# Editing a minibinder against a peptidase M60 domain-containing protein

The target is a peptidase M60 domain-containing protein from Clupeocephala, possibly just one domain of it.

Target sequence: MWVALETYMQLQEQFGWDAFKKVFAAYHTMQNVPNDNKGKMNLYAETFSLAVNRNLAPFFKAWGWPIEPATEEKLSNMSVWSDHPMAQYD

Starting minibinder: SRARARRESRRHIRAIRRIVRRVARLVRRNPSPATRRILRFFRSLKKVAIDEANSESNPFRTLTMLRWAVGVFEALEAGARAFIARQ

A model of the two together, with the target as the first chain:
């Protein structure tokens, strides 16, 4: 749970509140919300990445999010955010 | 019905407001630059979520978004409590 809070706060610092607005706007039409945390975390990772047009999978994985191969494939066409805040701890 | 969707949406907005008030109480009891940063984040996120809900005229779409948003705020509140407990 603390991991989710700092993850979101780092995203806000990097991409601003406009990114969160776009994510909430996308929620208006989401009908097939997964019932499990892993599914929800993968959907959130995908939704935020699309909102900012950047592949954030490495950032979420660095925070320990359980990113599935299917999600990575969906994001593969976008530039990878490789210099994210968590990269400094590798 | 539209009326039921509007009533449920108001309940979710109230839930979000209650979550932020609980976080504000936590920060008052545990003041620090880090906890003040957390409270600012919650307050700003609340404004974004409510503004987005108010910008939508279709009450079923508003409700769909607010169901998601409440879940996000619940997870974030749990994170704030865990952070403070680690103090």

All structures and changes in binding reported here are predicted by computation, and none is measured.

## Step 1: R61K

Problem: On binder helix 3, arginine 61 becomes lysine. Does the kind of positive side chain matter?

Solution: The design ranks about the same, and the start remains the best design so far. Both residues lie against target H28 and form a backbone hydrogen bond with it, and lysine also reaches target T29. Keeping the charge and the H28 contact probably makes them interchangeable.

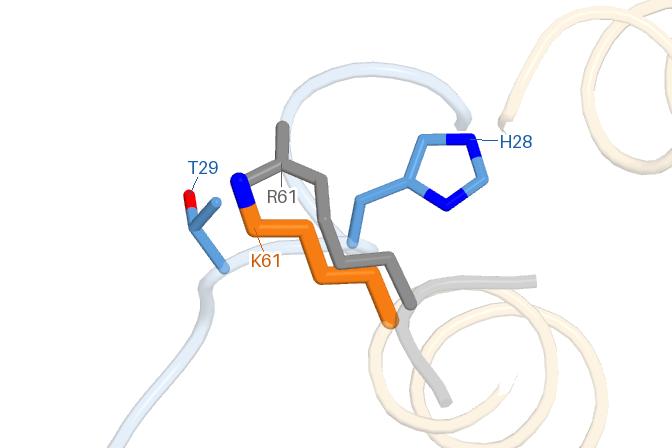
R61K beside target H28 and T29, with the old side chain in gray, the new one in orange and target residues in blue. Each close-up shows one of several predicted models, with close polar atoms joined by dashes; some don't hold up in repeat predictions, and the text doesn't count them.

## Step 2: A69R

Problem: What happens when the small A69 on binder helix 3 becomes arginine?

Solution: It ranks far lower, so alanine stays. A69 rests against target F24, whereas the arginine variant cannot be placed reliably on the target. A long, charged side chain probably fits poorly so close to that nonpolar ring.

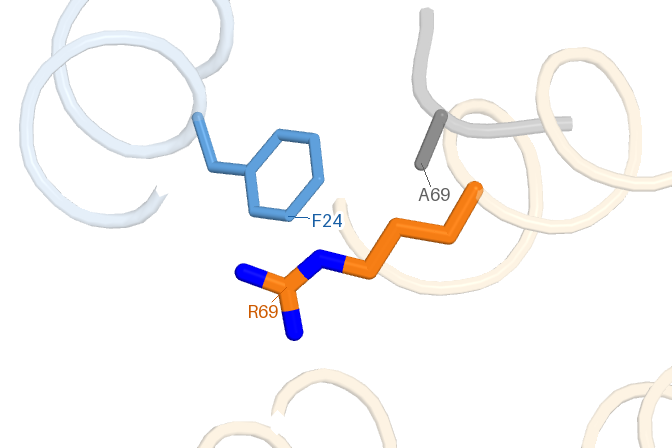
A69R with target F24.

## Step 3: A69V

Problem: How does valine fare at the same position?

Solution: The ranking is essentially unchanged, and the edit is not kept. Valine preserves alanine's contact with target F24 and adds target Y27. The site appears to accept a slightly larger nonpolar group without rewarding it.

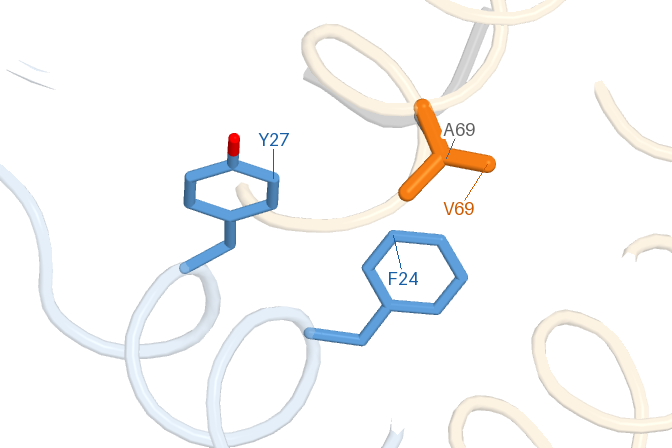
A69V with target F24 and Y27.

## Step 4: F41R

Problem: On binder helix 2, arginine replaces the aromatic F41. What follows?

Solution: The variant ranks far worse and is dropped. F41 nestles among target L5, Y8, M9, Q12, W17 and F20, and with arginine no dependable binding arrangement emerges. This largely hydrophobic pocket likely offers little to compensate a charge removed from water.

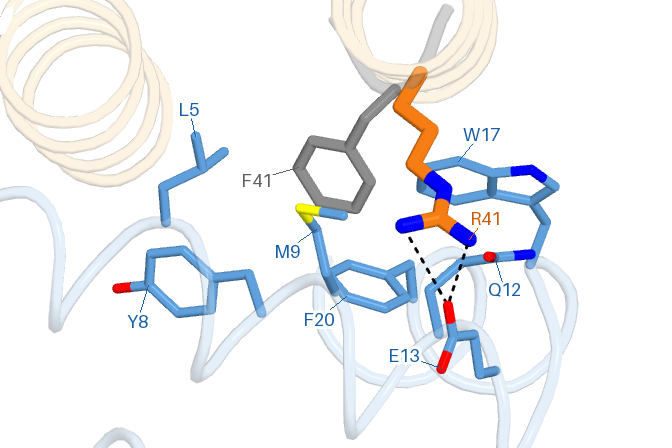
F41R among target L5, Y8, M9, Q12, E13, W17 and F20.

## Step 5: A49W

Problem: What does tryptophan do in place of A49 on binder helix 2?

Solution: It ranks far below the best design so far, and A49 is retained. Alanine's methyl group touches target F24, while the tryptophan variant's position on the target is uncertain. As at binder position 69, there may be little room next to F24.

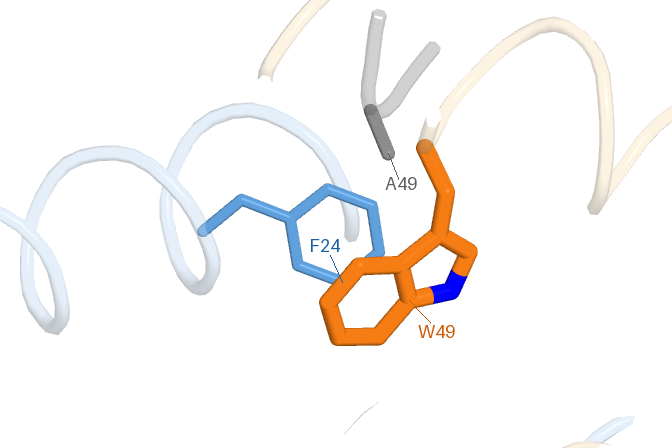
A49W with target F24.

## Step 6: M65L

Problem: M65 on binder helix 3 becomes leucine, another hydrophobic residue of similar size. How do they compare?

Solution: Leucine ranks far worse and is set aside. Methionine touches target F24, Y27 and H28, but leucine misses Y27. Binder W68 also shifts, leaving target M30, V33 and L43 for V23 and F24. Methionine's flexible, unbranched chain may both fit this surface and help position its neighbor.

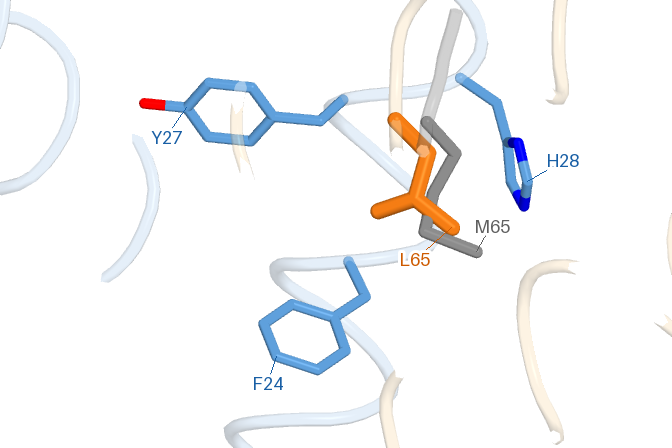
M65L with target F24, Y27 and H28.

## Step 7: M65A

Problem: What if M65 is shortened to alanine?

Solution: This too ranks far lower, so methionine remains. Alanine stays next to target Y27 and H28 but loses F24. Binder E52 gains target K21 while giving up A25 and H28, hydrogen bond included. The short side chain probably leaves a gap that unsettles nearby contacts.

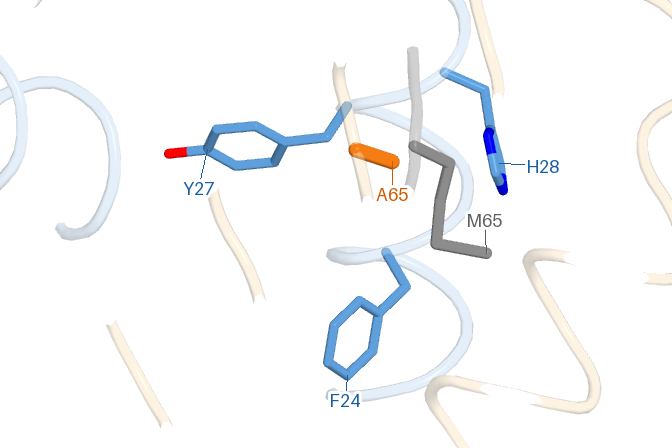
M65A with target F24, Y27 and H28.

## Step 8: S44T

Problem: Threonine adds a methyl group to S44 on binder helix 2. What is the effect?

Solution: The design ranks higher, and S44T is carried forward in the best design so far. Serine and threonine both lie against target W17, and elsewhere binder T64 loses touch with target H28. The contacts do not explain the gain, though the extra methyl may cover the W17 ring more snugly.

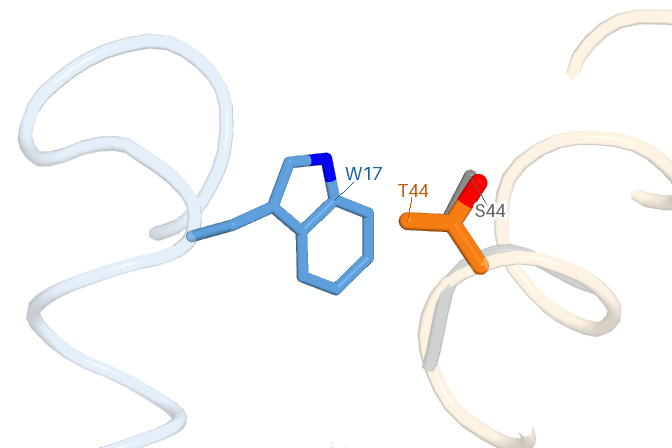
S44T with target W17.

## Step 9: A80Q

Problem: Toward the end of binder helix 3, A80 becomes glutamine. How does the design respond?

Solution: It ranks far worse, and the edit is discarded. Either residue only grazes target L5. Binder W68 gains a hydrogen bond to target Y27, and binder V48 loses target W17. These modest shifts do not readily account for so large a fall.

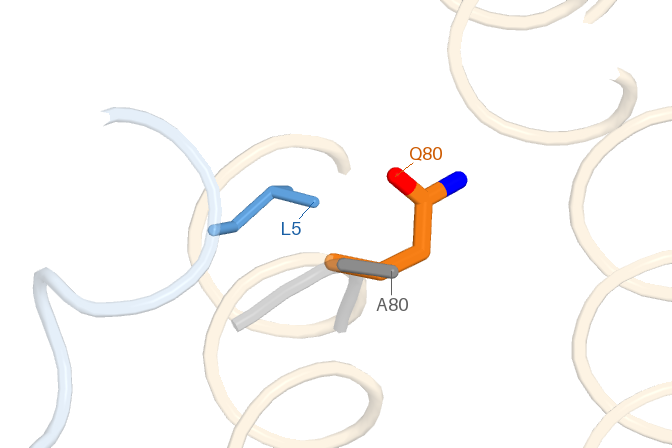
A80Q with target L5.

## Step 10: F41E

Problem: What happens with negatively charged glutamate in place of binder F41?

Solution: The result ranks far lower, leaving F41 in place. The ring that fills the pocket around target Y8, W17 and F20 is gone, and the complex can no longer be modelled with confidence. Since both charges fare badly, the pocket seems to need nonpolar bulk.

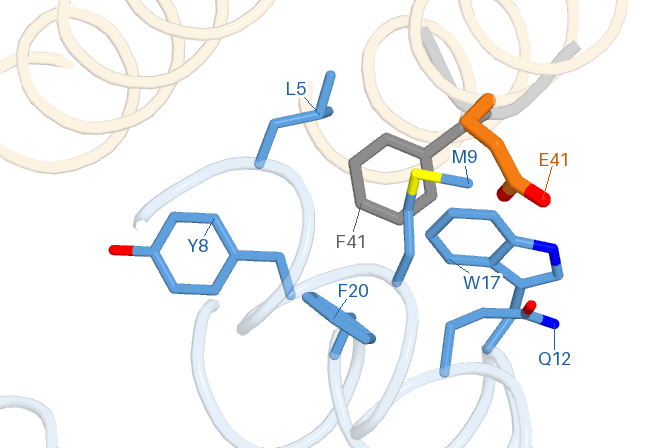
F41E among target L5, Y8, M9, Q12, W17 and F20.

## Step 11: L76W

Problem: On binder helix 3, L76 grows into tryptophan. Where does this rank?

Solution: It ranks far worse, so leucine is kept. Both side chains meet target L5 and Y8, but binder helix 2 changes its hold. L45 loses target F24, V48 loses target W17, and E52 loses a hydrogen bond to target H28 while picking up K21. The large ring may nudge the whole binder out of place.

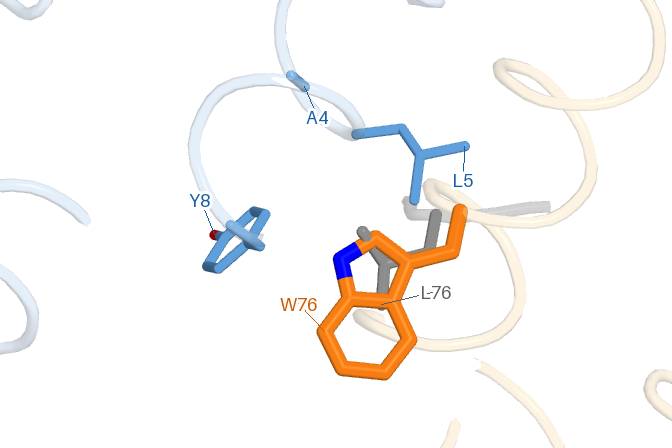
L76W with target A4, L5 and Y8.

## Step 12: L76Y

Problem: How does tyrosine compare with leucine at that position?

Solution: Tyrosine ranks lower and is not adopted. It retains target L5 and Y8 and adds a hydrogen bond to target Y44, while binder W68 forms one with target Y27. However, binder V48 loses target W17, and binder E52 loses target A25 and a hydrogen bond to H28. The new bonds apparently cannot offset the disturbance from an aromatic ring here.

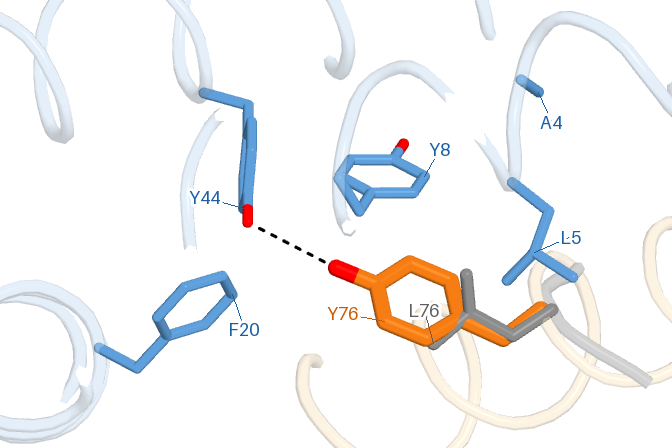
L76Y with target A4, L5, Y8, F20 and Y44.

## Step 13: M65W

Problem: What comes of enlarging binder M65 to tryptophan?

Solution: The design ranks worse, and M65 stays. Tryptophan keeps target F24, Y27 and H28 and hydrogen bonds to the F24 backbone. Yet binder E52 and R61 lose their backbone hydrogen bonds with H28, and R61 no longer rests against it. Together with leucine and alanine, this suggests that the site depends on methionine's shape.

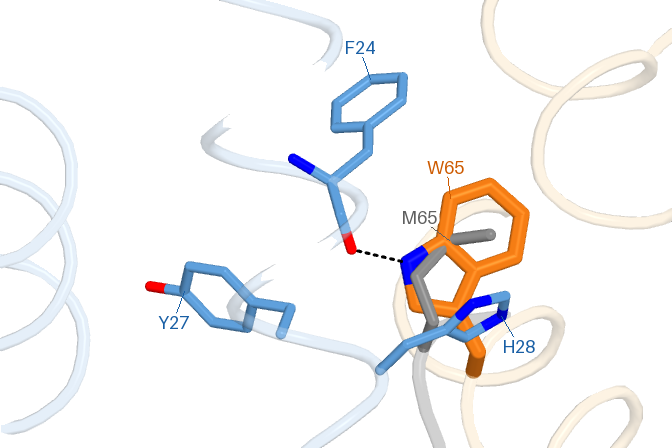
M65W with target F24, Y27 and H28.

## Step 14: V48L

Problem: V48 on binder helix 2 is lengthened to leucine. Does the ranking move?

Solution: The two rank about level, so valine remains. Valine touches target W17, K21 and F24, and leucine keeps only the aromatic pair. Nonpolar contact with those rings may be what counts here.

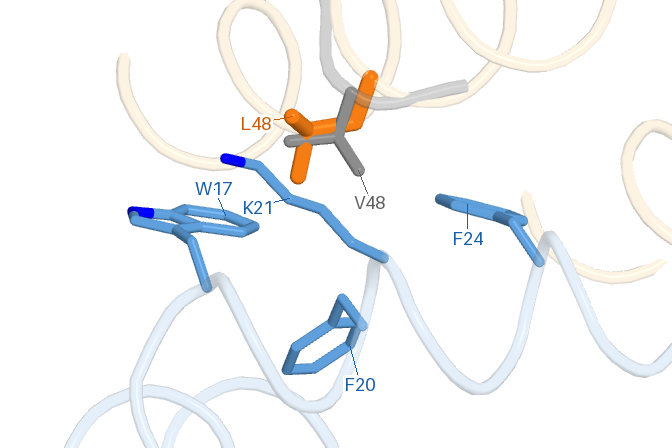
V48L with target W17, F20, K21 and F24.

## Step 15: R37F

Problem: On binder helix 2, phenylalanine takes the place of the charged R37. What is the outcome?

Solution: The variant ranks far lower and is dropped. Arginine forms salt bridges with target E6 and E13 and leans on M9. Phenylalanine keeps only M9, and binder A78 loses target M1. Removing the positive partner of those acidic residues is the likely cost.

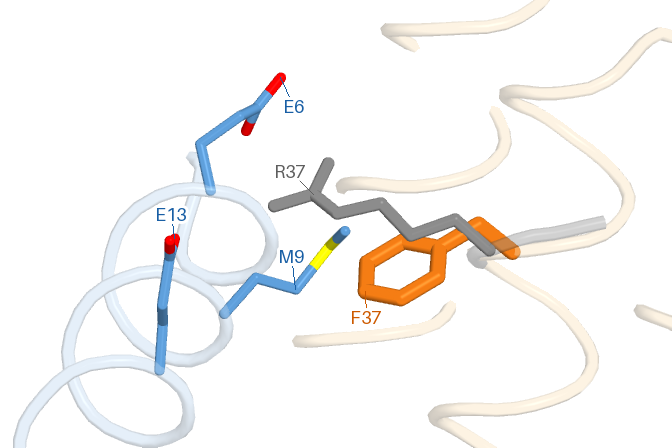
R37F with target E6, M9 and E13.

## Step 16: A80V

Problem: What if binder A80 becomes valine, which is larger but still nonpolar?

Solution: Valine ranks worse, so alanine stays. Each barely brushes target L5, and the contacts offer no explanation. Since glutamine also ranks lower, small size or alanine's strong preference for helices may matter.

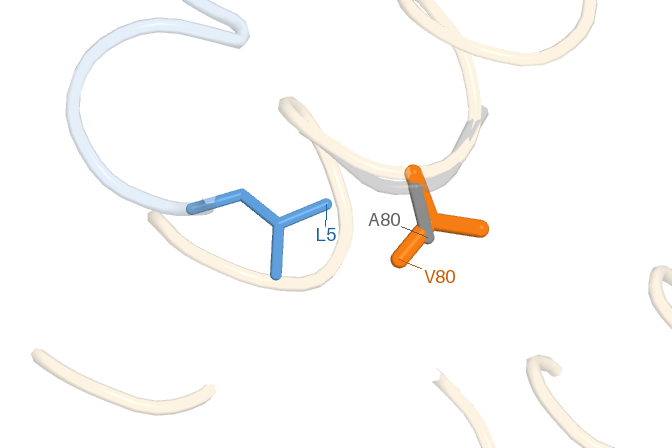
A80V with target L5.

## Step 17: E52Y

Problem: E52 on binder helix 2 becomes tyrosine. How does trading an acid for a ring work out?

Solution: It ranks far worse, and glutamate is retained. E52 lies against target F24, A25 and H28 and hydrogen bonds with H28. The tyrosine variant yields no trustworthy placement, perhaps because its rigid ring cannot reproduce that bonding in the same space.

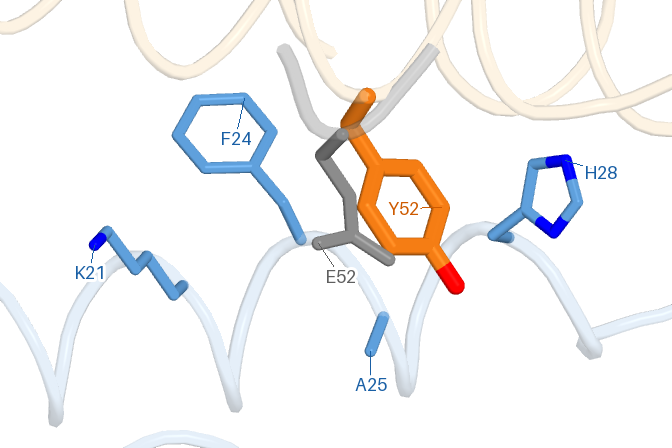
E52Y with target K21, F24, A25 and H28.

## Step 18: F83N

Problem: Near the end of binder helix 3, F83 becomes the smaller, polar asparagine. What results?

Solution: The design ranks better, and F83N joins S44T in the best design so far. Phenylalanine's contact with target W2 gives way to a hydrogen bond with target E6. Binder R86 gains a salt bridge to E6, binder A75 takes over W2, and binder L76 reaches target A4, though binder A78 loses target M1. The helix end seems to settle into a better polar match with the target.

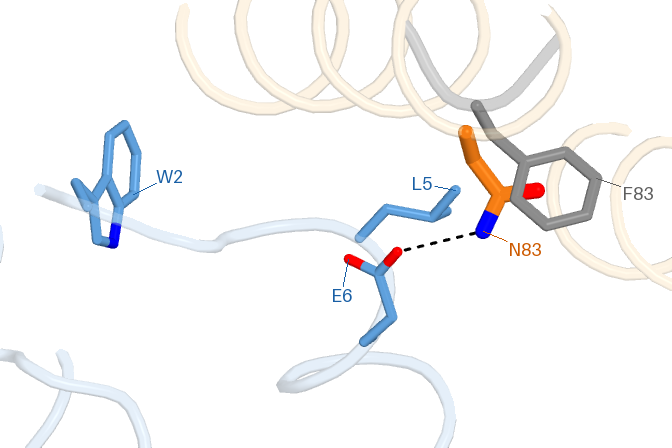
F83N with target W2, L5 and E6.

## Step 19: W68I

Problem: On binder helix 3, isoleucine replaces the larger W68. How does it fare?

Solution: Isoleucine ranks higher, and the edit is kept. Just before this step, W68 touches target Y27 and Y44. I68 keeps Y27 and exchanges Y44 for target M30 and V33. Tryptophan's partners vary between designs, so a compact hydrophobic side chain may seat more easily here.

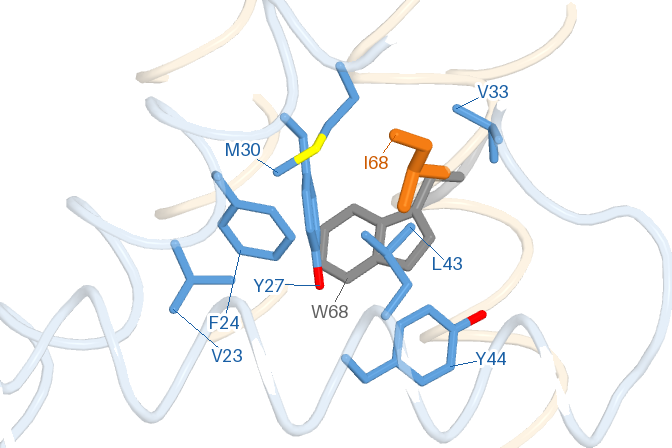
W68I among target V23, F24, Y27, M30, V33, L43 and Y44.

## The final design: S44T + W68I + F83N

The best design overall carries S44T + W68I + F83N. It ranks far better than the start, and its interface is predicted with confidence.

Final sequence: SRARARRESRRHIRAIRRIVRRVARLVRRNPSPATRRILRFFRTLKKVAIDEANSESNPFRTLTMLRIAVGVFEALEAGARANIARQ

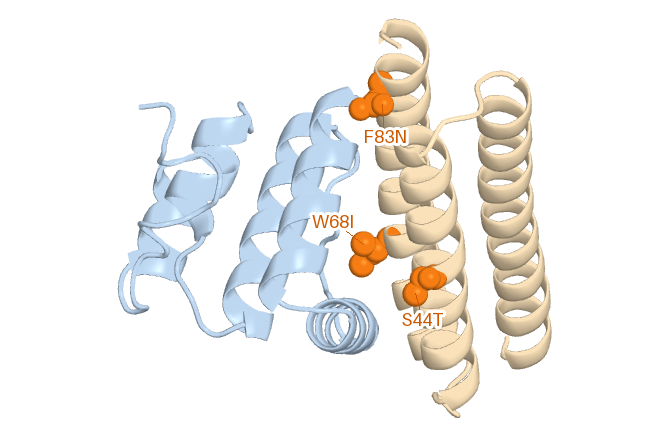
The final complex, with the target in pale blue, the binder in pale orange and the side chains that differ from the start as orange spheres.

## What this target wants from a binder

The predictions favor a hydrophobic face built from binder helices 2 and 3. F41 fills the pocket around target Y8, W17 and F20, the flexible M65 spans target F24, Y27 and H28, and the aliphatic L76 covers target L5 and Y8. Threonine is preferred to serine at binder position 44, and isoleucine to tryptophan at 68. Positions 49, 69 and 80 do well with alanine, although 69 tolerates valine.

Around that face, the predictions favor polar partners: binder E52 and either arginine or lysine at 61 for target H28, and binder N83 and R86 for target E6. Arginine is also preferred to phenylalanine at 37, although its salt bridges are absent from the final model.

The changes to avoid, by these predictions, are a charge at binder position 41, large side chains at 49 and 69, growth at 80, aromatic rings at 37, 52 and 76, and reshaping M65. An added hydrogen bond is not expected to improve binding when the edit that brings it disturbs the contacts around target H28.